# Refining an antibody Fv against an archaeal SUI1 homolog

The target was the protein translation factor SUI1 homolog from Methanopyrus kandleri. The binding site lay mostly on its strands, with adjoining loops and one helical residue.

Target sequence: MQEDDICPVCGLPKELCVCEEVSKETVEKIKIYTEQVRPGKVVTIIEGLDDAGIDLQELASKLKRECACGGTAKEGKIILQGDHRNKVREFLIKKEGFSEDAIEVT

Starting Fv: VH: EVQLVQSGAEVKKPGESLKISCKGSGYTFTEYEIGWVRQMPGKGLEWMGDIYPDDSDTTYSEKFKVQVTISADKSISTAYLQWSSLKASDTAMYYCARGPPFIFSEDEGGFQYWGQGTLVTVSS VL: DIVMTQTPLSLSVTPGQPASISCRSSQSLLFKKGINFLHWYLQKPGQSPQLLIYKASNRFSGVPDRFSGSGSGTDFTLKISRVEAEDVGVYYCSQDYTDPDTFGQGTKVEIK

Here is the predicted structure of the unmutated complex.
């Protein structure tokens, strides 16, 4: 292959890239789930985004607008007021380009 | 240091409007609820309602729901309690307090920080 | 609405002696993982309320260890192991298990 065969993640030629050794570690799925914080109130938690090189604050802002809810990004997670699991899944797939196989909704 | 600073005492007549404020500092204002608590002279504490400033999600006690408006301006870390038409029975001390975060935390609960209070006196 | 009932409503204590305040809720405040949505406040004369105990048994930052909370479900107790002059005021329990938040009537603690 050509000199232009550069790993898009690390920027090295593929022959020198160590991303394969890193990729042998299990790539964790993006997990979307709810948690009750008190009776009648739930939050939606999105985790597993740290490894995707994503600006969590920016994504949280997009999700808050999409779901018309409050929320924050903190400690590698996005947390949204209410149960928005389906909207979040659809947004990540259709608007942010994630594979369906990379997302686990529970 | 977490602080909630309320606007000063008010002397009003029945029928007048009023908006009192509560400015939070020393923490991320949008991560916590702000609640409003009334204390009538010589009486106990009454929860009036709360607001989550990030999305303005507001909950009212049924007793106060039509009497007051709770709002927030997150750009200046300030919550408000507002009457469109005061009554003599609104004479009381009004506290704002920082309620729990919407994120569950083992180390947090209840109204952890309170403003100094705003005395509202409504008399003819 | 959850009714919070405190007993006694007034308490006169000799300095250095223990004090105990009871709070009963009209329904359980117990949530998942053993969490009780019950809190205790002290309002000293002329001051704003201050949090003492959150979630039944956790002392808030800066609260002396002579204050302790216990109980679960519908029955809760605040204890002061040795009452000091600075502990004078009105003690309130509260719940934020469901809306509306509600407070007990208050327990006035005095030194005799």
């Amino acid at each position: 292959m050509q000199e232009d065969d550069i790993c898009p993640v690390c920027g090295l030629p593929k022959e020198l890239c160590v991303c394969e050794e890193v990729s042998k570690e299990t790539v964790e799925k993006i997990k979307i789930y709810t948690e009750q914080v008190r009776p009648g109130k739930v939050v939606t938690i999105i985790e597993g985004l740290d490894d995707a090189g994503i600006d969590l604050q920016e994504l949280a802002s997009k999700l808050k607008r999409e779901c018309a809810c409050g929320g924050t990004a903190k400690e590698g997670k996005i947390i949204l007021q209410g149960d928005h699991r389906n909207k979040v899944r659809e947004f990540l797939i259709k608007k942010e380009g994630f594979s369906e196989d990379a997302i686990e909704v529970t | 240091e977490v602080q909630l600073v309320q606007s000063g005492a008010e002397v009003k007549k029945p029928g007048e409007s009023l908006k009192i404020s509560c400015k939070g500092s020393g923490y991320t204002f949008t991560e916590y609820e702000i609640g409003w608590v009334r204390q009538m002279p010589g009486k106990g504490l009454e929860w009036m309602g709360d607001i989550y400033p990030d999305d303005s999600d507001t909950t009212y006690s049924e007793k106060f729901k039509v009497q007051v408006t709770i709002s927030a301006d997150k750009s200046i870390s300030t919550a408000y309690l507002q009457w469109s038409s005061l009554k003599a029975s609104d004479t009381a001390m009004y506290y704002c307090a920082r309620g729990p975060p919407f994120i569950f935390s083992e180390d947090e609960g209840g109204f952890q920080y309170w403003g100094q209070g705003t005395l509202v006196t409504v008399s003819s | 609405d959850i009714v919070m009932t405190q007993t006694p409503l007034s308490l006169s204590v000799t300095p250095g002696q223990p004090a105990s305040i009871s709070c009963r809720s009209s329904q359980s405040l117990l949530f998942k993982k053993g969490i009780n949505f019950l809190h205790w406040y002290l309002q000293k004369p002329g001051q704003s309320p201050q949090l003492l105990i959150y979630k039944a048994s956790n002392r808030f930052s800066g609260v002396p260890d002579r204050f302790s909370g216990s109980g679960s479900g519908t029955d809760f107790t605040l204890k002061i192991s040795r009452v000091e002059a600075e502990d004078v005021g009105v003690y309130y329990c509260s719940q934020d298990y469901t809306d509306p938040d509600t407070f007990g009537q208050g327990t006035k603690v005095e030194i005799k």

One side of the site ran from E35 to V43 and included the basic R38 and K41. The other comprised K64, the glycine-rich stretch from C69 to K74, and I79 to Q81.

Antibody residues are labelled heavy or light and numbered sequentially along each chain; unlabelled residues belong to the target. All structures and effects on binding came from computation, not experiment. Each candidate was built on, and compared with, the best design so far, called the reference.

## 1. Light D99W

Light D99, in CDR-L3, formed a salt bridge with R38. Mutating it to tryptophan yielded a binder predicted to grip less firmly than the starting reference. The indole lay against R38 and K41, but that packing apparently could not replace the charge pair.

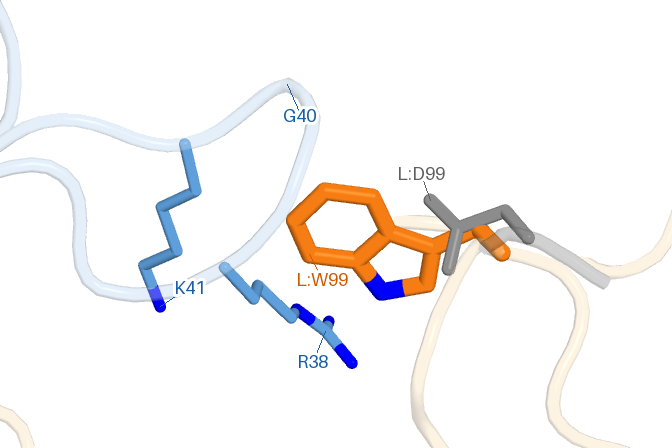
Light D99W beside R38 and K41, with the old side chain gray, the new one orange and target residues blue. Throughout, dashed lines are the polar contacts of just the one model drawn; only those that persist from model to model count as bonds in the text.

## 2. Heavy E33Q, light F37L

Heavy E33 paired with K41, and light F37 rested on R38. By the model's reckoning, this candidate was a slightly stronger binder, and it became the reference. The glutamine made no lasting contact and the leucine only grazed R38 and P39. The gain may have been indirect, since heavy F102 reached V43 and light K32 paired with E35.

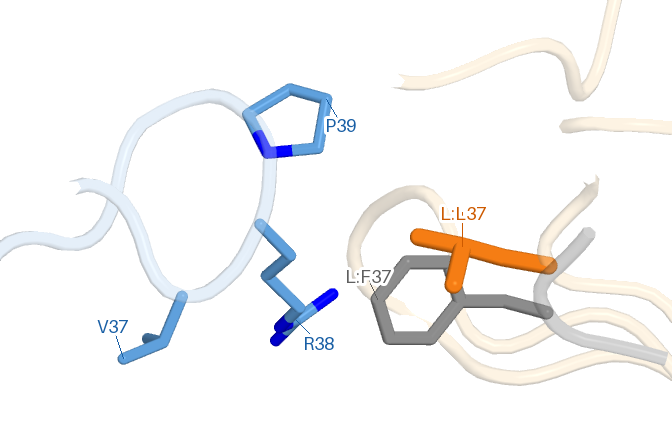
Light F37L near V37, R38 and P39.

## 3. Heavy F102I, light D96E, light D99E

Heavy F102, in CDR-H3, covered V43, G71, T72, I79 and Q81. Light D96 hydrogen-bonded to R38 through its backbone, while light D99 bridged R38 and K41. All told, the candidate was predicted to bind more strongly, and all three mutations were kept.

The isoleucine touched only Q81. Light E96 retained the backbone bond, and light E99 and light D101 both paired with R38. Surrounding that arginine with acids may have helped, though this comparison could not separate the mutations.

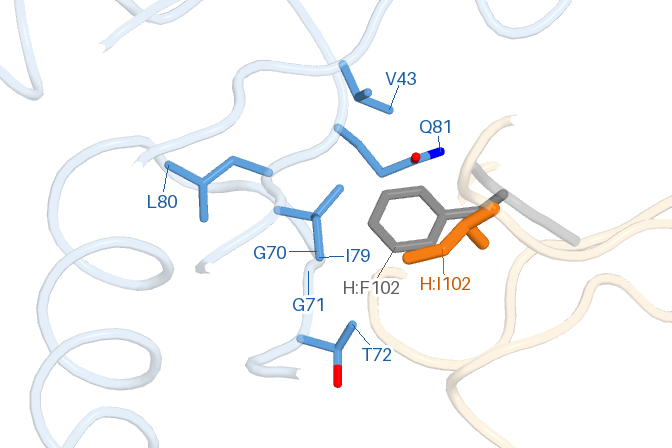
Heavy F102I among V43, T72, I79 and Q81.

## 4. Heavy D55V, heavy I103L

Heavy D55, in CDR-H2, hydrogen-bonded to the G70 backbone, and heavy I103 contacted I79. There was reason to expect weaker binding from these mutations, which were dropped. Leucine still met I79, and valine sat against C69 and G70 without the hydrogen bond. That loss probably mattered, as may the broken salt bridges to K74 and R38.

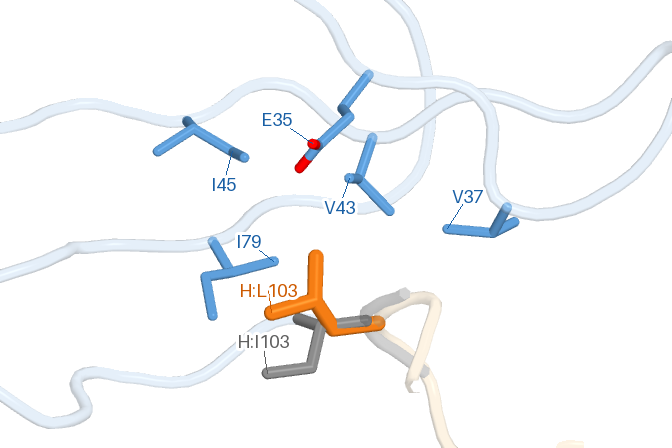
Heavy I103L near V37, V43, I45 and I79.

## 5. Light E96W, light T98V

Light E96 made its backbone bond to R38, which light T98 only brushed. The mutations yielded a binder modelled as gripping less firmly than the reference. Tryptophan leaned on R38 and valine on P39, but the hydrogen bond disappeared and CDR-H2 lost packing at G70 and Q81, plausibly outweighing the new contacts.

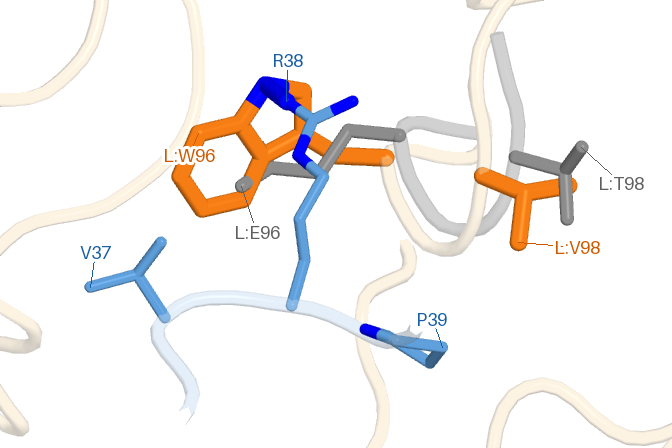
Light E96W and light T98V beside R38 and P39.

## 6. Heavy I102L, heavy F104V, light T98W

Heavy I102 touched Q81, heavy F104 lay on V37, and light T98 skimmed R38. By the model's reckoning, the candidate was about as good as the reference, which stayed. Leucine reached I79 and Q81, and tryptophan covered P39 and G40. These gains seemingly balanced a disengaged valine and lost salt bridges to K74 and R38.

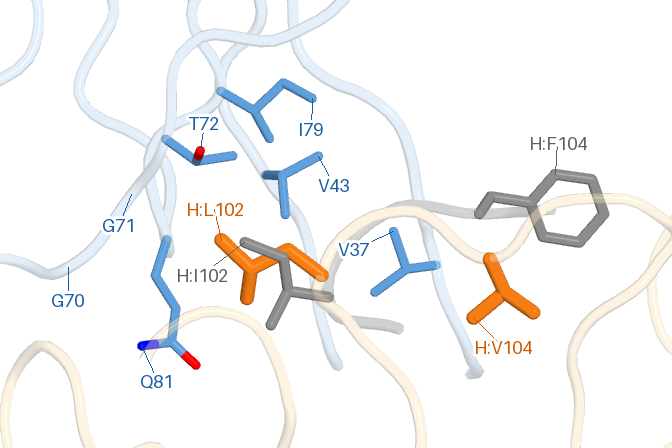
Heavy I102L and heavy F104V near V37, I79 and Q81.

## 7. Heavy I102F, heavy F104E, heavy E106P, light E99D

Heavy I102 and heavy F104 contacted Q81 and V37 respectively, heavy E106 had no stable partner, and light E99 paired with R38. All told, predicted binding was weaker, and the candidate was set aside.

Phenylalanine covered G71, T72 and Q81, heavy E104 paired with R38, light D99 turned to K41, and proline stayed unengaged. Giving up nonpolar contact with V37, along with CDR-H2 packing on G70, was a possible cause.

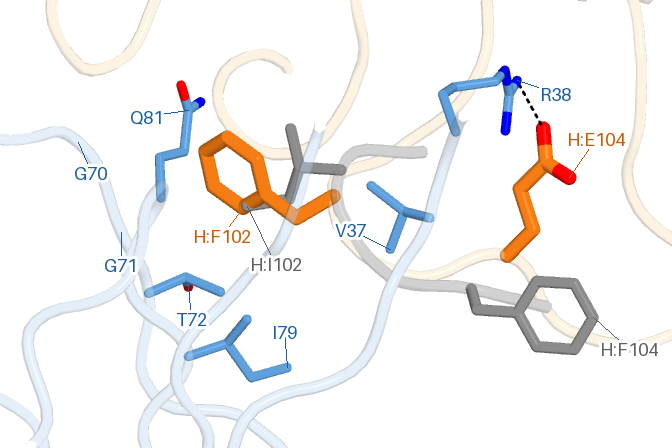
Heavy I102F and heavy F104E with V37, R38, T72 and Q81.

## 8. Heavy E31W

Heavy E31, in CDR-H1, lay against K74 in a salt bridge. There was reason to expect that tryptophan made binding stronger, and it was carried forward. It packed against T72 and K74 and hydrogen-bonded to T72 and the A73 backbone. A broad ring with polar anchoring probably suited this strand better than an ion pair competing with water.

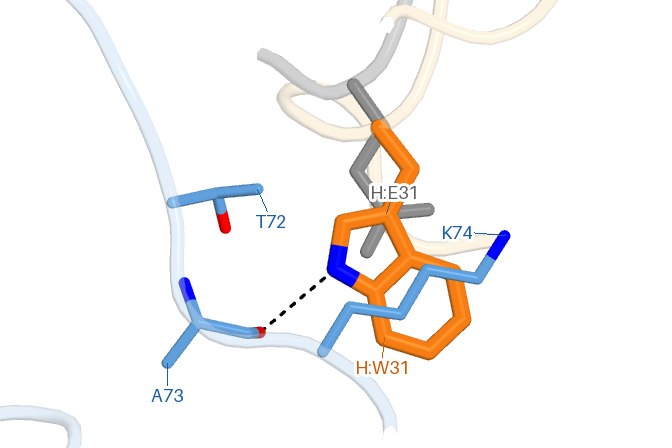
Heavy E31W beside T72, A73 and K74.

## 9. Light E99D

Light E99 both packed against R38 and paired with its charge. Shortening it yielded a binder predicted to grip about as firmly, so the reference stood. Aspartate kept the salt bridge while neighbouring contacts rearranged, suggesting that charge mattered more here than length.

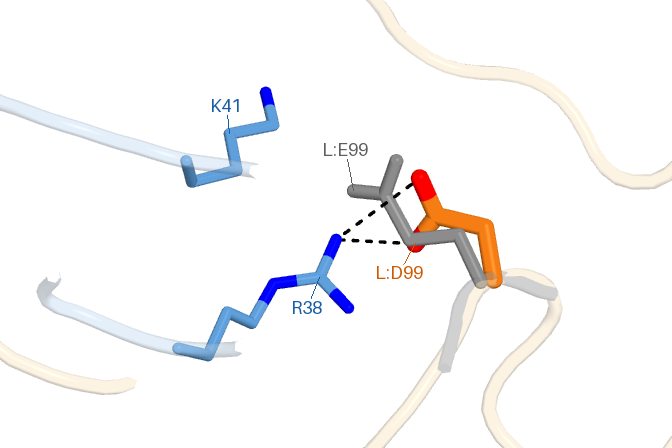
Light E99D near R38 and K41.

## 10. Heavy I102F, light E99D

Heavy I102 now rested on T72 and I79, with light E99 on R38. By the model's reckoning, this candidate was a weaker binder than the reference. Phenylalanine added V43, G71 and Q81, and aspartate bridged R38 and K41, but CDR-H1 lost hydrogen bonds to T72 and A73. Because light E99D alone had been neutral, the ring was the likely culprit in this setting, perhaps by displacing its neighbours.

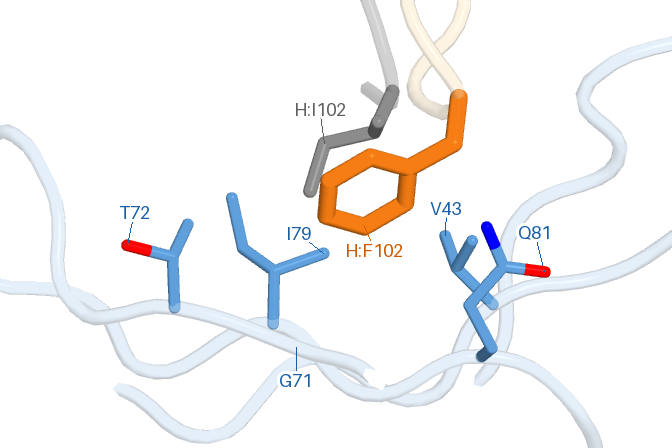
Heavy I102F among V43, G71, T72, I79 and Q81.

## 11. Heavy W31D, heavy I102F, light E96D, light P100S

Heavy W31 engaged T72 through K74, heavy I102 touched T72 and I79, light E96 bonded to R38, and light P100 had no regular contact. All told, the candidate was predicted to bind far more weakly and was discarded.

Heavy D31 scarcely reached T72, light D96 only grazed R38, and serine remained free. Phenylalanine spread over V43, G71, T72 and I79. Removing the tryptophan while adding that ring may have compounded the cost.

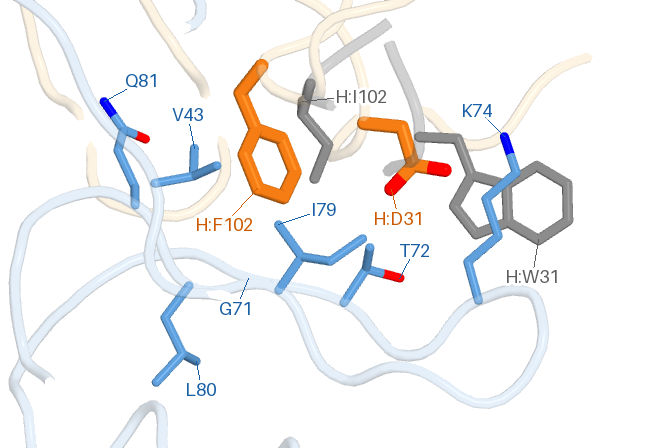
Heavy I102F and heavy W31D near V43, T72, K74 and I79.

## 12. Light E96D

Light E96 held R38 through a backbone hydrogen bond. Aspartate was expected to make binding neither stronger nor weaker, and the reference was retained. The bond persisted, as seemed reasonable for a contact made by the main chain.

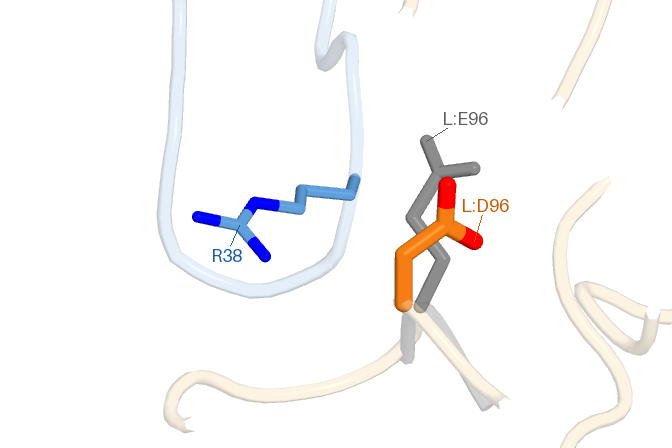
Light E96D beside R38.

## 13. Heavy Y52L, heavy I102F, heavy I103Y, light E99D

Heavy Y52 covered G70, G71 and Q81, heavy I102 met T72 and I79, heavy I103 met I45 and I79, and light E99 paired with R38. The mutations yielded a binder predicted to grip more firmly, which became the reference.

Leucine hardly touched Q81, phenylalanine spanned V43, G71, T72, I79 and Q81, and the new tyrosine lay on K74 and I79. Aspartate kept R38, while heavy D55 and heavy D57 gained hydrogen bonds to Q81. Only heavy Y52L and heavy I103Y distinguished this from candidate 10, so one or both made the difference, perhaps by making room around Q81 or extending the packing.

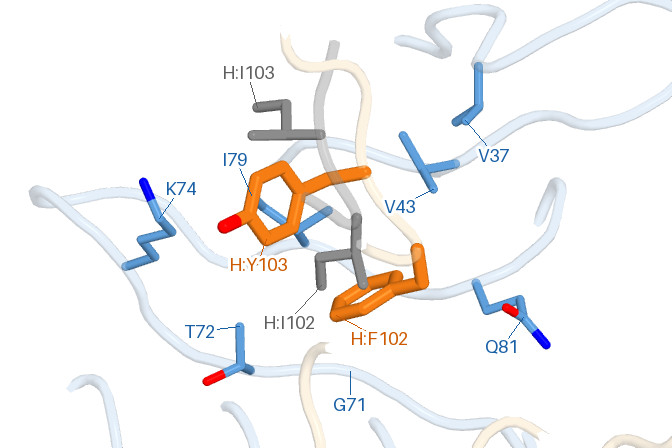
Heavy I102F and heavy I103Y with V43, T72, K74, I79 and Q81.

## 14. Heavy L52Q, heavy D54W, light K32R, light Y97Q

Heavy L52 brushed Q81, while heavy D54 paired with K64, touched G70 and bonded to the G71 backbone. Light K32 held E35 and the Q36 backbone, and light Y97 rested on P39. By the model's reckoning, the candidate was a far weaker binder than the reference.

Both light replacements kept their partners, and heavy Q52 hydrogen-bonded to Q81. Tryptophan settled on C69 and G70, bonding to the C69 backbone. Losing the aspartate's links to K64 and G71 was a likely cause, although heavy W31 also lost contacts.

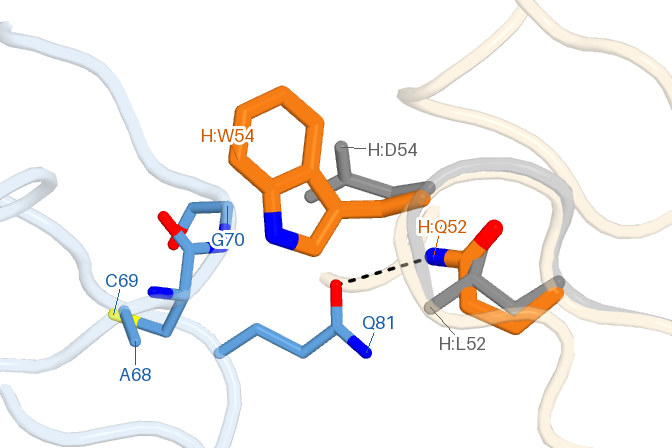
Heavy D54W and heavy L52Q near C69, G70 and Q81, with the old binder laid onto the new pose.

## 15. Heavy W31D, heavy F104V, heavy G109T, light E96D

Heavy W31 engaged T72 and K74, heavy F104 covered E35 and V37, heavy G109 had no consistent partner, and light E96 now barely reached R38. All told, predicted binding was about the same, and the reference stayed.

Heavy D31 kept a hydrogen bond to T72, unlike in candidate 11, which may explain its tolerance here. Valine retained E35 and V37, threonine stayed unengaged, and light D96 regained the backbone bond, though light K32 released E35 and Q36.

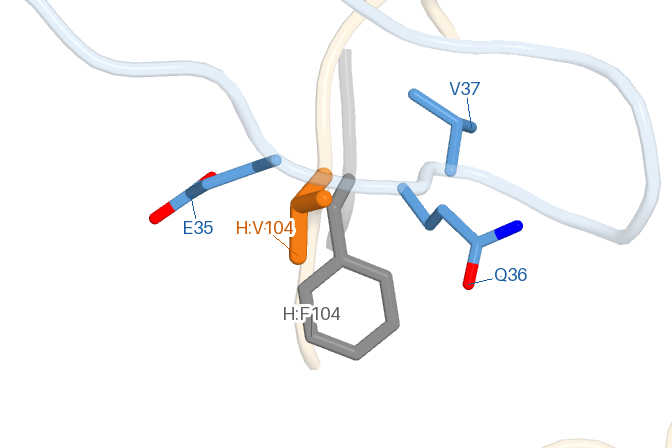
Heavy F104V beside E35, Q36 and V37.

## What the predictions favored

Candidate 13 was the best design, with a confidently modelled interface and far stronger predicted binding than the start. It carried heavy E31W, heavy E33Q, heavy Y52L, heavy I103Y, light F37L and light D96E.

Final Fv: VH: EVQLVQSGAEVKKPGESLKISCKGSGYTFTWYQIGWVRQMPGKGLEWMGDILPDDSDTTYSEKFKVQVTISADKSISTAYLQWSSLKASDTAMYYCARGPPFYFSEDEGGFQYWGQGTLVTVSS VL: DIVMTQTPLSLSVTPGQPASISCRSSQSLLFKKGINLLHWYLQKPGQSPQLLIYKASNRFSGVPDRFSGSGSGTDFTLKISRVEAEDVGVYYCSQEYTDPDTFGQGTKVEIK

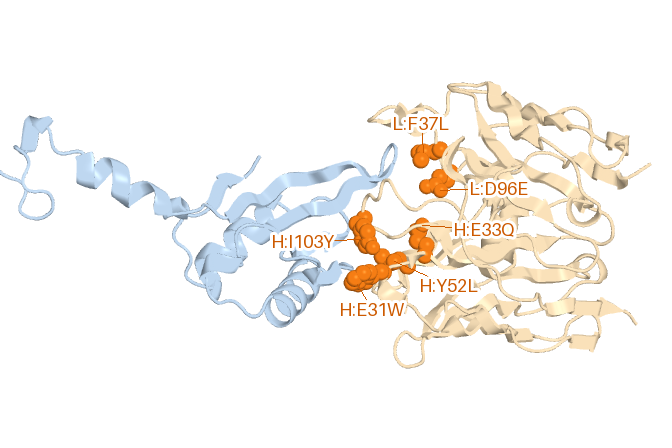
The final complex, with the target pale blue, the binder pale orange and side chains differing from the start as orange spheres.

The predictions favored a nonpolar centre flanked by polar anchors. Heavy positions 102 to 104 covered V37, V43 and I79 with hydrophobic or aromatic side chains, although restoring heavy F102 paid off only alongside heavy L52 and heavy Y103. Tryptophan outperformed glutamate at heavy 31, against T72 and K74, but was dispensable in one combination.

At the flanks, the favored designs kept aspartates at heavy 54 and heavy 55 for K64 and the glycine backbone, and either acid at light 99 for R38. Light F31 and light Y97 supplied rings around P39, and light K32 a positive charge for E35. The predictions argued against trading those acidic anchors for hydrophobic bulk and, less certainly, against tryptophan at light 96 or an acid at heavy 104.